Side-chain replacements in a nanobody against a ribbon-helix-helix protein

The target is a 56B-like ribbon-helix-helix domain-containing protein from Nostocaceae: MTVANNEITEFTVVKGTIPKSLKIQFKVFCVKKNLEMSEVLETLIKQWIQTGATIPQLSSHLVQDELEEIKGYIPKNLKYQFKVLCKQKQVTMRSVLYALITKLMEKDSFRE

The starting binder is a nanobody (VHH): EVQLVESGGGLVKPGGSLRLSCAASGFTFSSYNMAWFRQAPGKEREFVSKIRDDGRKFYADSVKGRFTISRDNAKNSLYLQMNSLRAEDTAVYYCARGTEDGFGRFDIWGQGTLVTVSS

Structure prediction before any mutation:
Amino acid sequence: MTVANNEITEFTVVKGTIPKSLKIQFKVFCVKKNLEMSEVLETLIKQWIQTGATIPQLSSHLVQDELEEIKGYIPKNLKYQFKVLCKQKQVTMRSVLYALITKLMEKDSFRE
Amino acid sequence: EVQLVESGGGLVKPGGSLRLSCAASGFTFSSYNMAWFRQAPGKEREFVSKIRDDGRKFYADSVKGRFTISRDNAKNSLYLQMNSLRAEDTAVYYCARGTEDGFGRFDIWGQGTLVTVSS
Repeated sequence: MTVANNEITEFTVVKGTIPKSLKIQFKVFCVKKNLEMSEVLETLIKQWIQTGATIPQLSSHLVQDELEEIKGYIPKNLKYQFKVLCKQKQVTMRSVLYALITKLMEKDSFRE
Repeated sequence: EVQLVESGGGLVKPGGSLRLSCAASGFTFSSYNMAWFRQAPGKEREFVSKIRDDGRKFYADSVKGRFTISRDNAKNSLYLQMNSLRAEDTAVYYCARGTEDGFGRFDIWGQGTLVTVSS
């Protein structure tokens, strides 16, 4: 029931660090899909948690670009769950976001 | 059968208001993000507004401040309140259901309702 959509959900920042070329791809994806970057980050994190929080295998790729920061705003309780799982699996939130965005862009490139 | 049926379109003068409705059936309405799109003659279909299953609302820049999206999950209905209408708002308006993955895809569309803004 979405009637609770009038409730105030507290949002907080989540940050990632990704190559400049990947950030451009990600921004283009968001524009093409009429999505805000924060929505996509939220969805990726939720899906990661729901599918068992499996440590993403980073593809072998060129990390020759300058690394750039991305940020989004997600529900505070979601960030807490994400942080706890990352600590339990001995990975950083930044590394998981990098891997999740990479996988999303690979899928989008194939489907597009 | 999954269906979306729009209503409430019509002829209205510039500066006027109109309220569109979309009746949903055949699925658990409350579990889906819902959206309005529009298509003007000779143009590509464009995003107008969406409302997430948690109630967060999003608007195209061209309608922000003038249009309000809402949903009533008890009535399986999506609404678009359109105020301060302009000639460029003339279009067929479509109700759309978002896919479960939340990545901006829409799998079910209504037949559309025509809105004409003319003096």

The site is mostly helical. On the target, Phe29, Val40, Thr43, Leu44 and Leu104 form a largely nonpolar patch beside Gln47. Glu36, Glu39 and Glu42 supply negative charge, while Lys33, Lys46 and Arg111 supply positive charge. The binder's CDR2 loop faces the glutamates, and its CDR3 loop covers the nonpolar patch.

Numbering runs sequentially along each chain, with no antibody scheme. All structures and outcomes here come from computation, not experiment. Each round starts from the best design so far, called the baseline.

1. Q: What would you expect replacing the binder's CDR3 residue Asp101 with Leu to do to binding? A: Weaken it, according to the prediction. Asp101 makes a backbone hydrogen bond to target Gln47, whereas the leucine variant has no reliable pose, so its contacts cannot tell us why. The starting design remains the baseline.

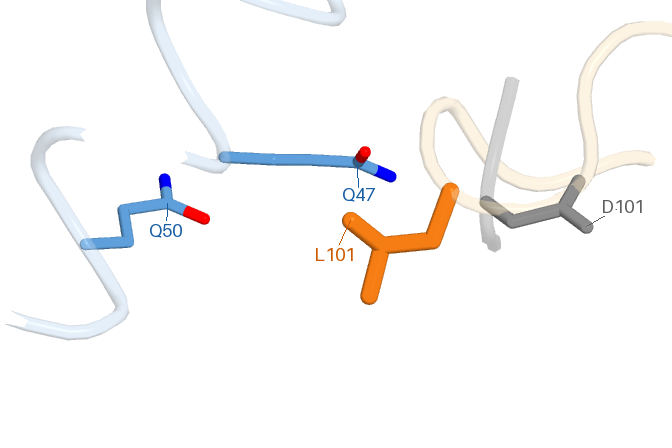
Asp101 to Leu is shown near target Gln47 and Gln50, with the old side chain gray, the new one orange and target residues blue. In every panel, a dashed line is a polar contact in that particular model; the description keeps to bonds found in a majority of the models.

2. Q: True or false: Arg105 to Glu with Phe106 to Tyr, both in CDR3, changes binding very little. A: False; predicted binding improves greatly. Arg105 holds a positive charge close to target Lys33 and Arg111, while Glu105 forms salt bridges with both. Neither residue at 106 makes a steady target contact. Turning repulsion into attraction is the likely explanation, though the replacements are not tested separately. Both enter the baseline.

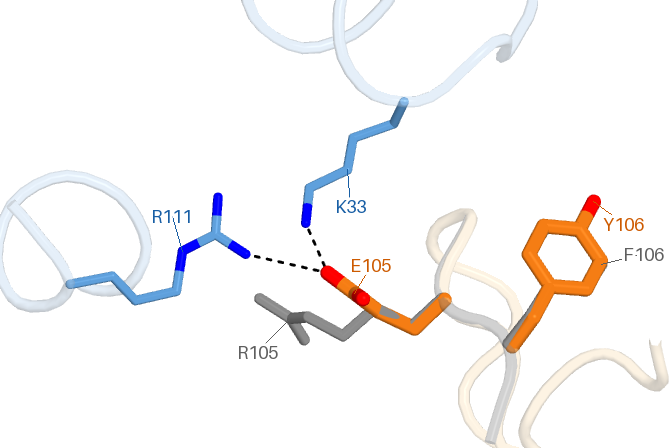
Arg105 to Glu and Phe106 to Tyr appear with target Lys33 and Arg111.

3. Q: Does a variant with Arg52 to Tyr in CDR2 and Phe103 to Tyr in CDR3 retain less affinity than the baseline? A: Yes, it is predicted to retain far less. In the baseline, Arg52 pairs with target Glu39 and Glu42, and Phe103 rests on the nonpolar patch. The variant cannot be placed with confidence. Losing the charge could hurt, as could bringing a hydroxyl into greasy surroundings. Neither replacement is kept.

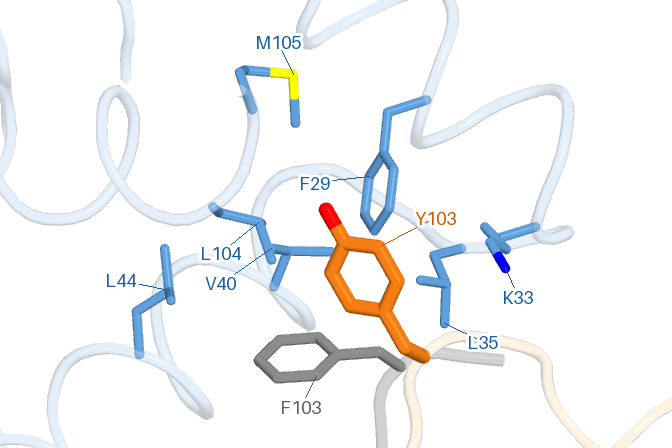
Phe103 to Tyr is laid onto the earlier design's pose, among target residues including Phe29, Val40, Leu44 and Leu104.

4. Q: Imagine a binder that differs from the present baseline only by Asp101 to Leu. How would its affinity compare? A: Its computed affinity is lower. This time the backbone hydrogen bond to target Gln47 survives, but leucine gains no steady packing. Perhaps a nonpolar side chain with nothing to lie against is a poor trade for a well-solvated aspartate. The baseline stands.

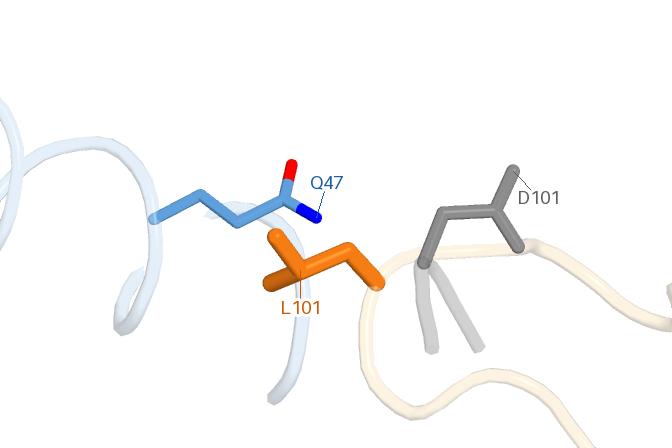
Asp101 to Leu is drawn beside target Gln47.

5. Q: If we swap in Arg56 to Phe and Phe58 to His, both in CDR2, does the binder hold on any differently? A: Yes, its modelled hold is much weaker. Arg56 lies against target Phe11 and forms a salt bridge with Glu42, while Phe58 covers target Glu36 and Glu39. No dependable pose emerges for the variant. Phenylalanine cannot supply that salt bridge, and histidine offers a smaller, more polar ring, so either may contribute. Both are dropped.

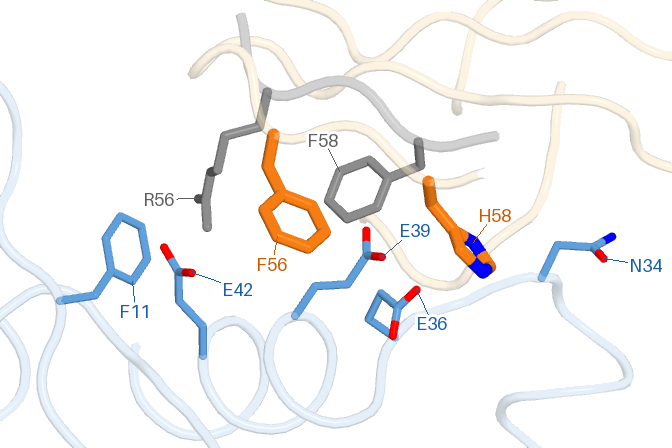
Arg56 to Phe and Phe58 to His appear with target Phe11, Asn34, Glu36, Glu39 and Glu42.

6. Q: What do you expect from Arg56 to Lys with Phe58 to Leu, if anything? A: Much weaker binding is predicted. Lysine keeps the charge that suits target Glu42, and leucine stays hydrophobic, yet the pose is uncertain. Shape may matter, since arginine's guanidinium group and phenylalanine's ring both offer flat surfaces that their replacements lack. The baseline is unchanged.

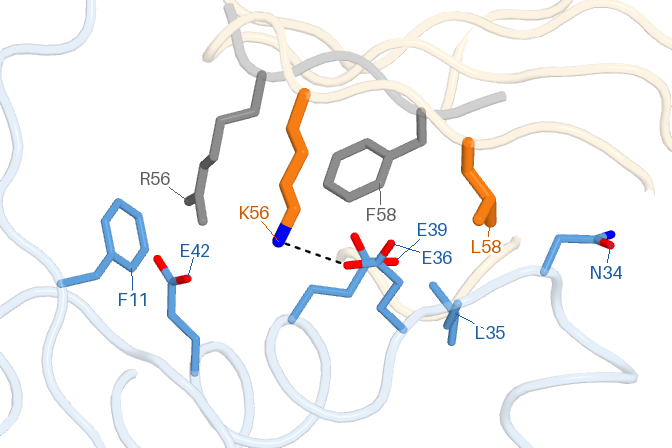
Arg56 to Lys and Phe58 to Leu are shown with target residues including Phe11, Glu36, Glu39 and Glu42.

7. Q: True or false: Thr99 to Val with Asp101 to Leu, both in CDR3, leaves binding much as it is. A: False; computed binding improves. Leu101 keeps the backbone hydrogen bond and now nestles against target Thr43, Lys46 and Gln47. Position 99 has no steady target contact before or after, yet Val99 is the only difference from round 4. It may shape the loop so that leucine can reach the carbon-rich parts of those side chains. Both replacements are carried forward.

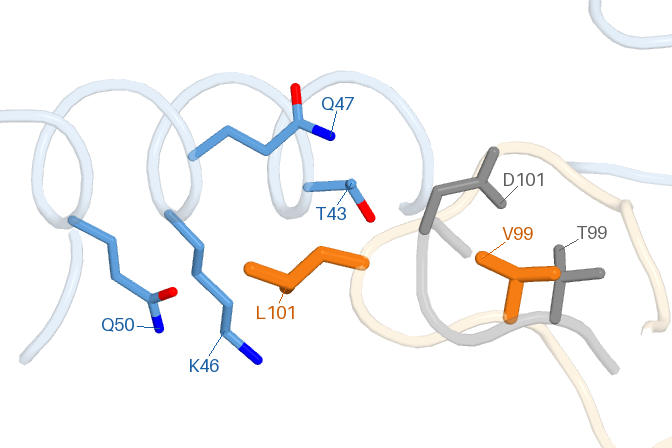
Thr99 to Val and Asp101 to Leu appear with target Thr43, Lys46, Gln47 and Gln50.

8. Q: Does the variant with Arg52 to Lys in CDR2 and Gly104 to Leu in CDR3 retain less affinity than the baseline? A: Yes, far less is expected. Arg52 bridges target Glu39 and Glu42, and Gly104 only grazes target Lys33 and Leu35. With no trustworthy pose for the variant, we can only infer that lysine spans two carboxylates less well, or that leucine crowds or strains the loop. Neither is adopted.

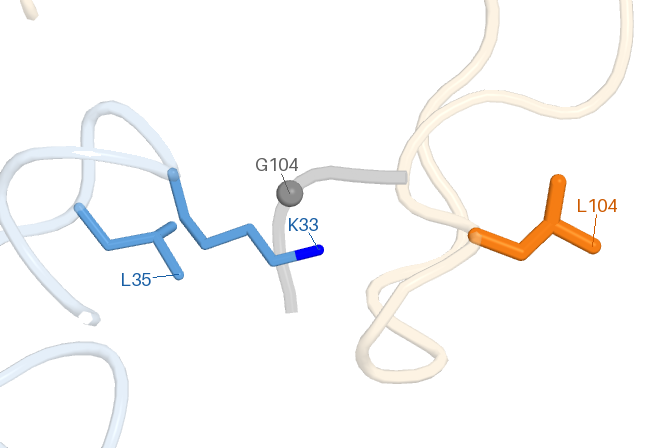
Gly104 to Leu is overlaid on the earlier design's pose, beside target Lys33 and Leu35.

9. Q: Picture the baseline with just Arg56 to Lys and Leu101 to Lys. How would its affinity compare? A: Predicted affinity is much lower. The pose is unresolved, so we reason from the old contacts. Lys101 would put positive charge where leucine touches target Lys46, and Lys56 may fit target Phe11 and Glu42 less well than arginine. We keep the baseline.

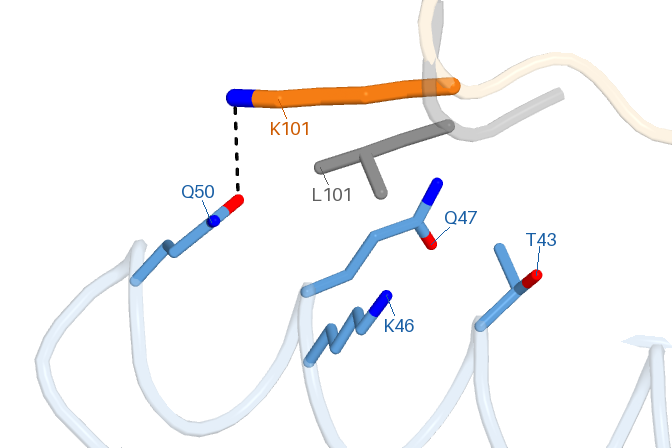
Leu101 to Lys is drawn with target Thr43, Lys46, Gln47 and Gln50.

10. Q: If we bring Phe103 to Leu and Glu105 to Asp into CDR3, does the binder's hold change? A: Yes, it loosens greatly in the model. Leu103 keeps target Val40, Thr43 and Leu104 and gains Leu35, but loses Phe29, Leu44 and Gln47. Binder Leu101 also slips off target Lys46. Asp105 preserves the salt bridge to target Lys33, so poorer coverage of the patch seems the likelier cause, although neither replacement is isolated. Both are set aside.

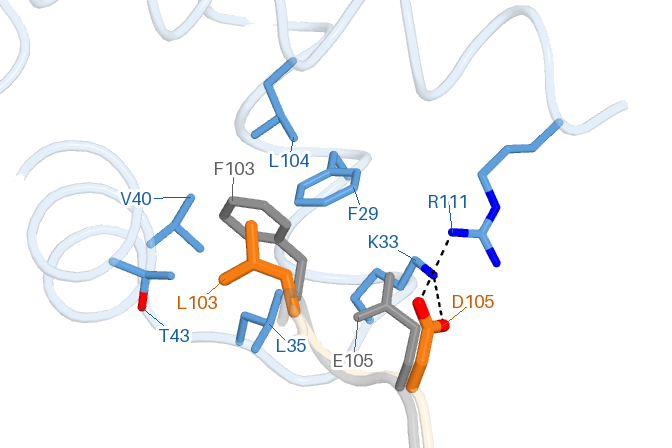
Phe103 to Leu and Glu105 to Asp appear with target residues including Phe29, Lys33, Leu35 and Val40.

11. Q: What would you expect Asn33 to Leu, in the binder's CDR1, to do to binding? A: Strengthen it, the prediction says. Neither side chain touches the target steadily. Elsewhere, binder Arg52 loses both its salt bridge to target Glu42 and its closeness to the like-charged Lys46. An indirect effect on the neighbouring loops is possible, but the contacts do not clearly explain the gain. Leu33 joins the baseline.

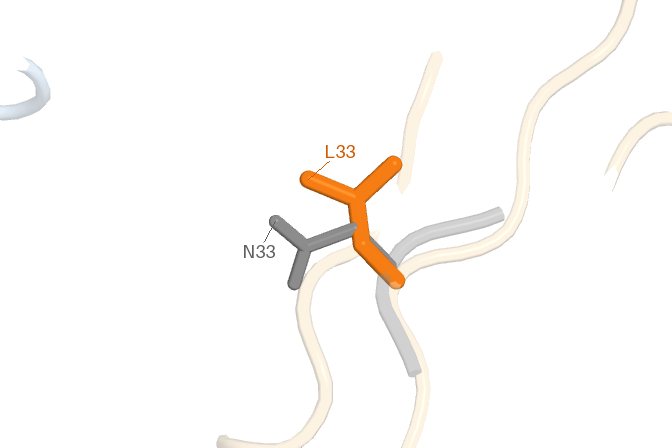
Asn33 to Leu is shown with no target residue close enough to draw.

12. Q: True or false: Arg56 to Tyr with Phe103 to Ile makes little difference to binding. A: False; modelled binding deteriorates sharply. Tyr56 touches and hydrogen-bonds to target Glu36, giving up Phe11 and Glu42. Ile103 keeps the nonpolar patch but misses target Gln47. Binder Arg52 also switches from target Glu39 to Glu42, and binder Leu101 leaves target Thr43. The new hydrogen bond apparently cannot offset these changes, and the baseline stays.

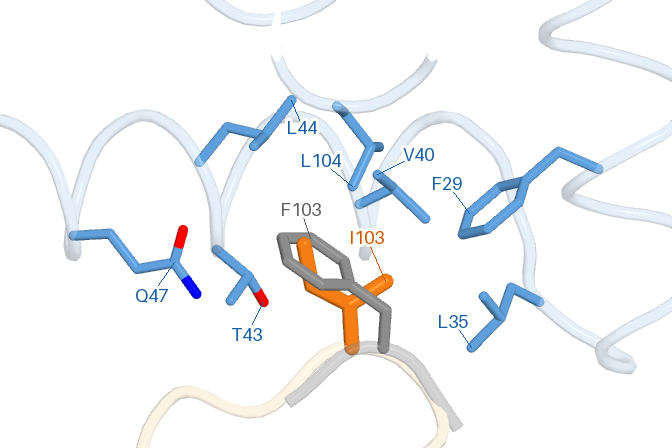
Phe103 to Ile is drawn among target residues including Phe29, Val40, Leu44 and Gln47.

13. Q: Does combining Arg56 to Ser with Phe103 to Tyr leave less affinity than the baseline has? A: Yes, computed affinity falls a long way. No convincing pose is found. Serine is uncharged and probably too short to reach target Phe11 and Glu42, while tyrosine adds polarity at the nonpolar patch. Their effects cannot be separated here, and neither goes forward.

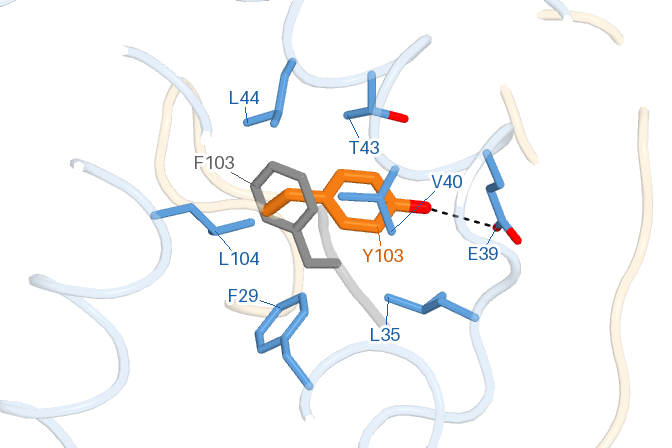
Phe103 to Tyr appears among target residues including Phe29, Val40, Thr43 and Leu44.

14. Q: Imagine changing only CDR2, by Gly55 to Arg and Arg56 to Lys. How would affinity compare with the baseline? A: It is predicted to be far lower. Arg55, like the glycine, finds no steady partner. Lys56 loses target Phe11 and Glu42 and merely brushes Glu36, while binder Arg52 and Leu101 shift contacts as in round 12. Extra positive charge seems no substitute for a well-placed arginine, though losing glycine's flexibility may also matter. Both are discarded.

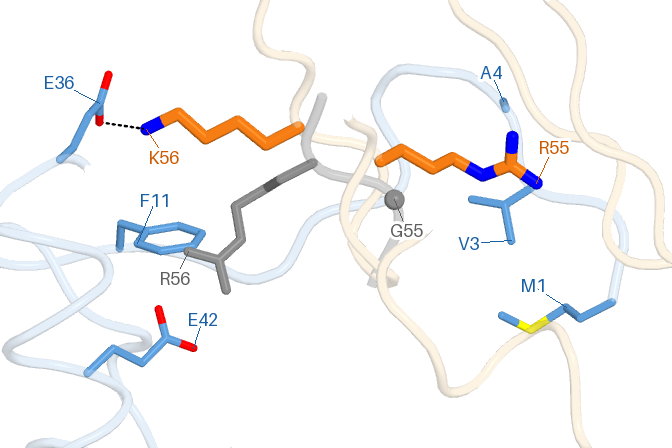
Gly55 to Arg and Arg56 to Lys are shown with target residues including Phe11, Glu36 and Glu42.

15. Q: If we swap in Phe58 to Asn alone, does the binder hold on any differently? A: Yes, its predicted hold weakens. Asparagine hydrogen-bonds to target Glu36 but gives up the ring's packing against Glu36 and Glu39. Binder Lys50 loses a hydrogen bond to the backbone of target Asn34, although binder Arg52 regains its bridge to target Glu42. This suggests that covering the glutamates' carbon stems is worth more than the new polar contact. Phe58 stays.

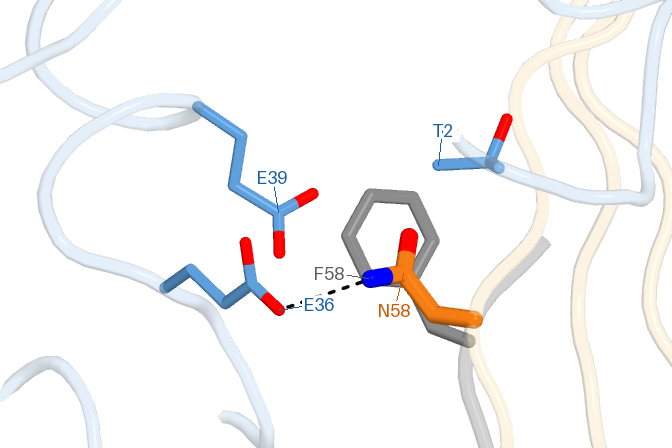
Phe58 to Asn is drawn with target Thr2, Glu36 and Glu39.

16. Q: What would you expect Gly55 to Leu with Phe103 to Tyr to do to binding? A: Weaken it, by the computed result. Position 55 still makes no steady contact. Tyr103 keeps phenylalanine's packing partners and adds a hydrogen bond to target Gln47, while binder Arg52 comes near the like charge of target Lys46. That repulsion, the cost of burying a hydroxyl or the loss of glycine could be responsible; the contacts do not settle it. Neither replacement is kept.

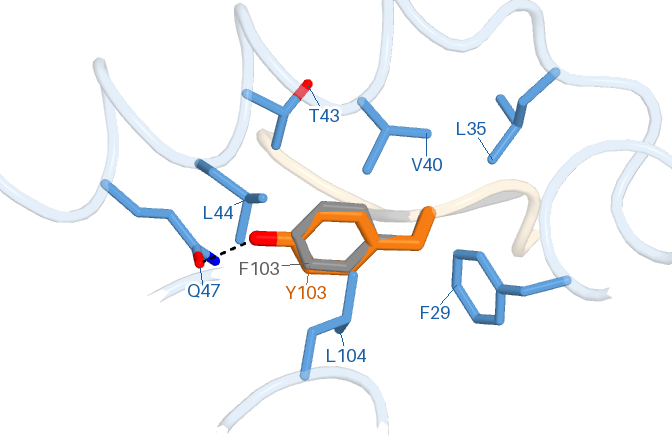
Phe103 to Tyr is shown among target residues including Phe29, Leu44, Gln47 and Leu104.

The best design overall is the baseline from round 11, carrying Asn33 to Leu, Thr99 to Val, Asp101 to Leu, Arg105 to Glu and Phe106 to Tyr. It is predicted to bind far better than the start, with a confidently modelled interface.

Its sequence is: EVQLVESGGGLVKPGGSLRLSCAASGFTFSSYLMAWFRQAPGKEREFVSKIRDDGRKFYADSVKGRFTISRDNAKNSLYLQMNSLRAEDTAVYYCARGVELGFGEYDIWGQGTLVTVSS

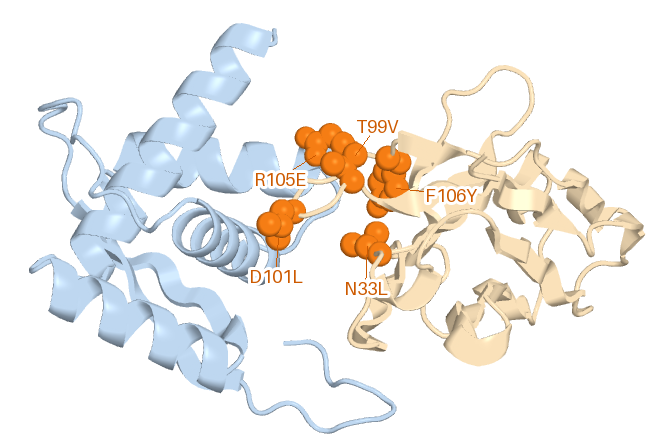
The whole final complex shows the target in pale blue, the binder in pale orange and the side chains that differ from the start as orange spheres.

What, then, does this target want from a binder? In CDR3, the predictions favor Phe103 spread across the nonpolar patch, and an acidic Glu105 facing target Lys33, a replacement tested together with Tyr106. They favor Leu101 against target Thr43, Lys46 and Gln47 when Val99 accompanies it. Hydrophobic Leu33 in CDR1 also helps, despite having no steady target contact.

In CDR2, the favored design meets target Glu39 with positive Lys50 and Arg52, sets Arg56 against target Phe11 and Glu42, and lays aromatic Phe58 over target Glu36 and Glu39. Framework Phe47 adds contact with target Asn34.

The predictions argue against Leu101 without Val99, and against trading the Phe58 ring for a small polar side chain. Evidence from paired replacements, which is less certain, also discourages positive charge at binder positions 101 and 105, bulk at Gly55 or Gly104, and replacing Arg52, Arg56 or Phe103. At those last three positions, even variants that preserve charge or hydrophobic character fare worse, so the predictions favor keeping the side chain's shape as well as its chemistry.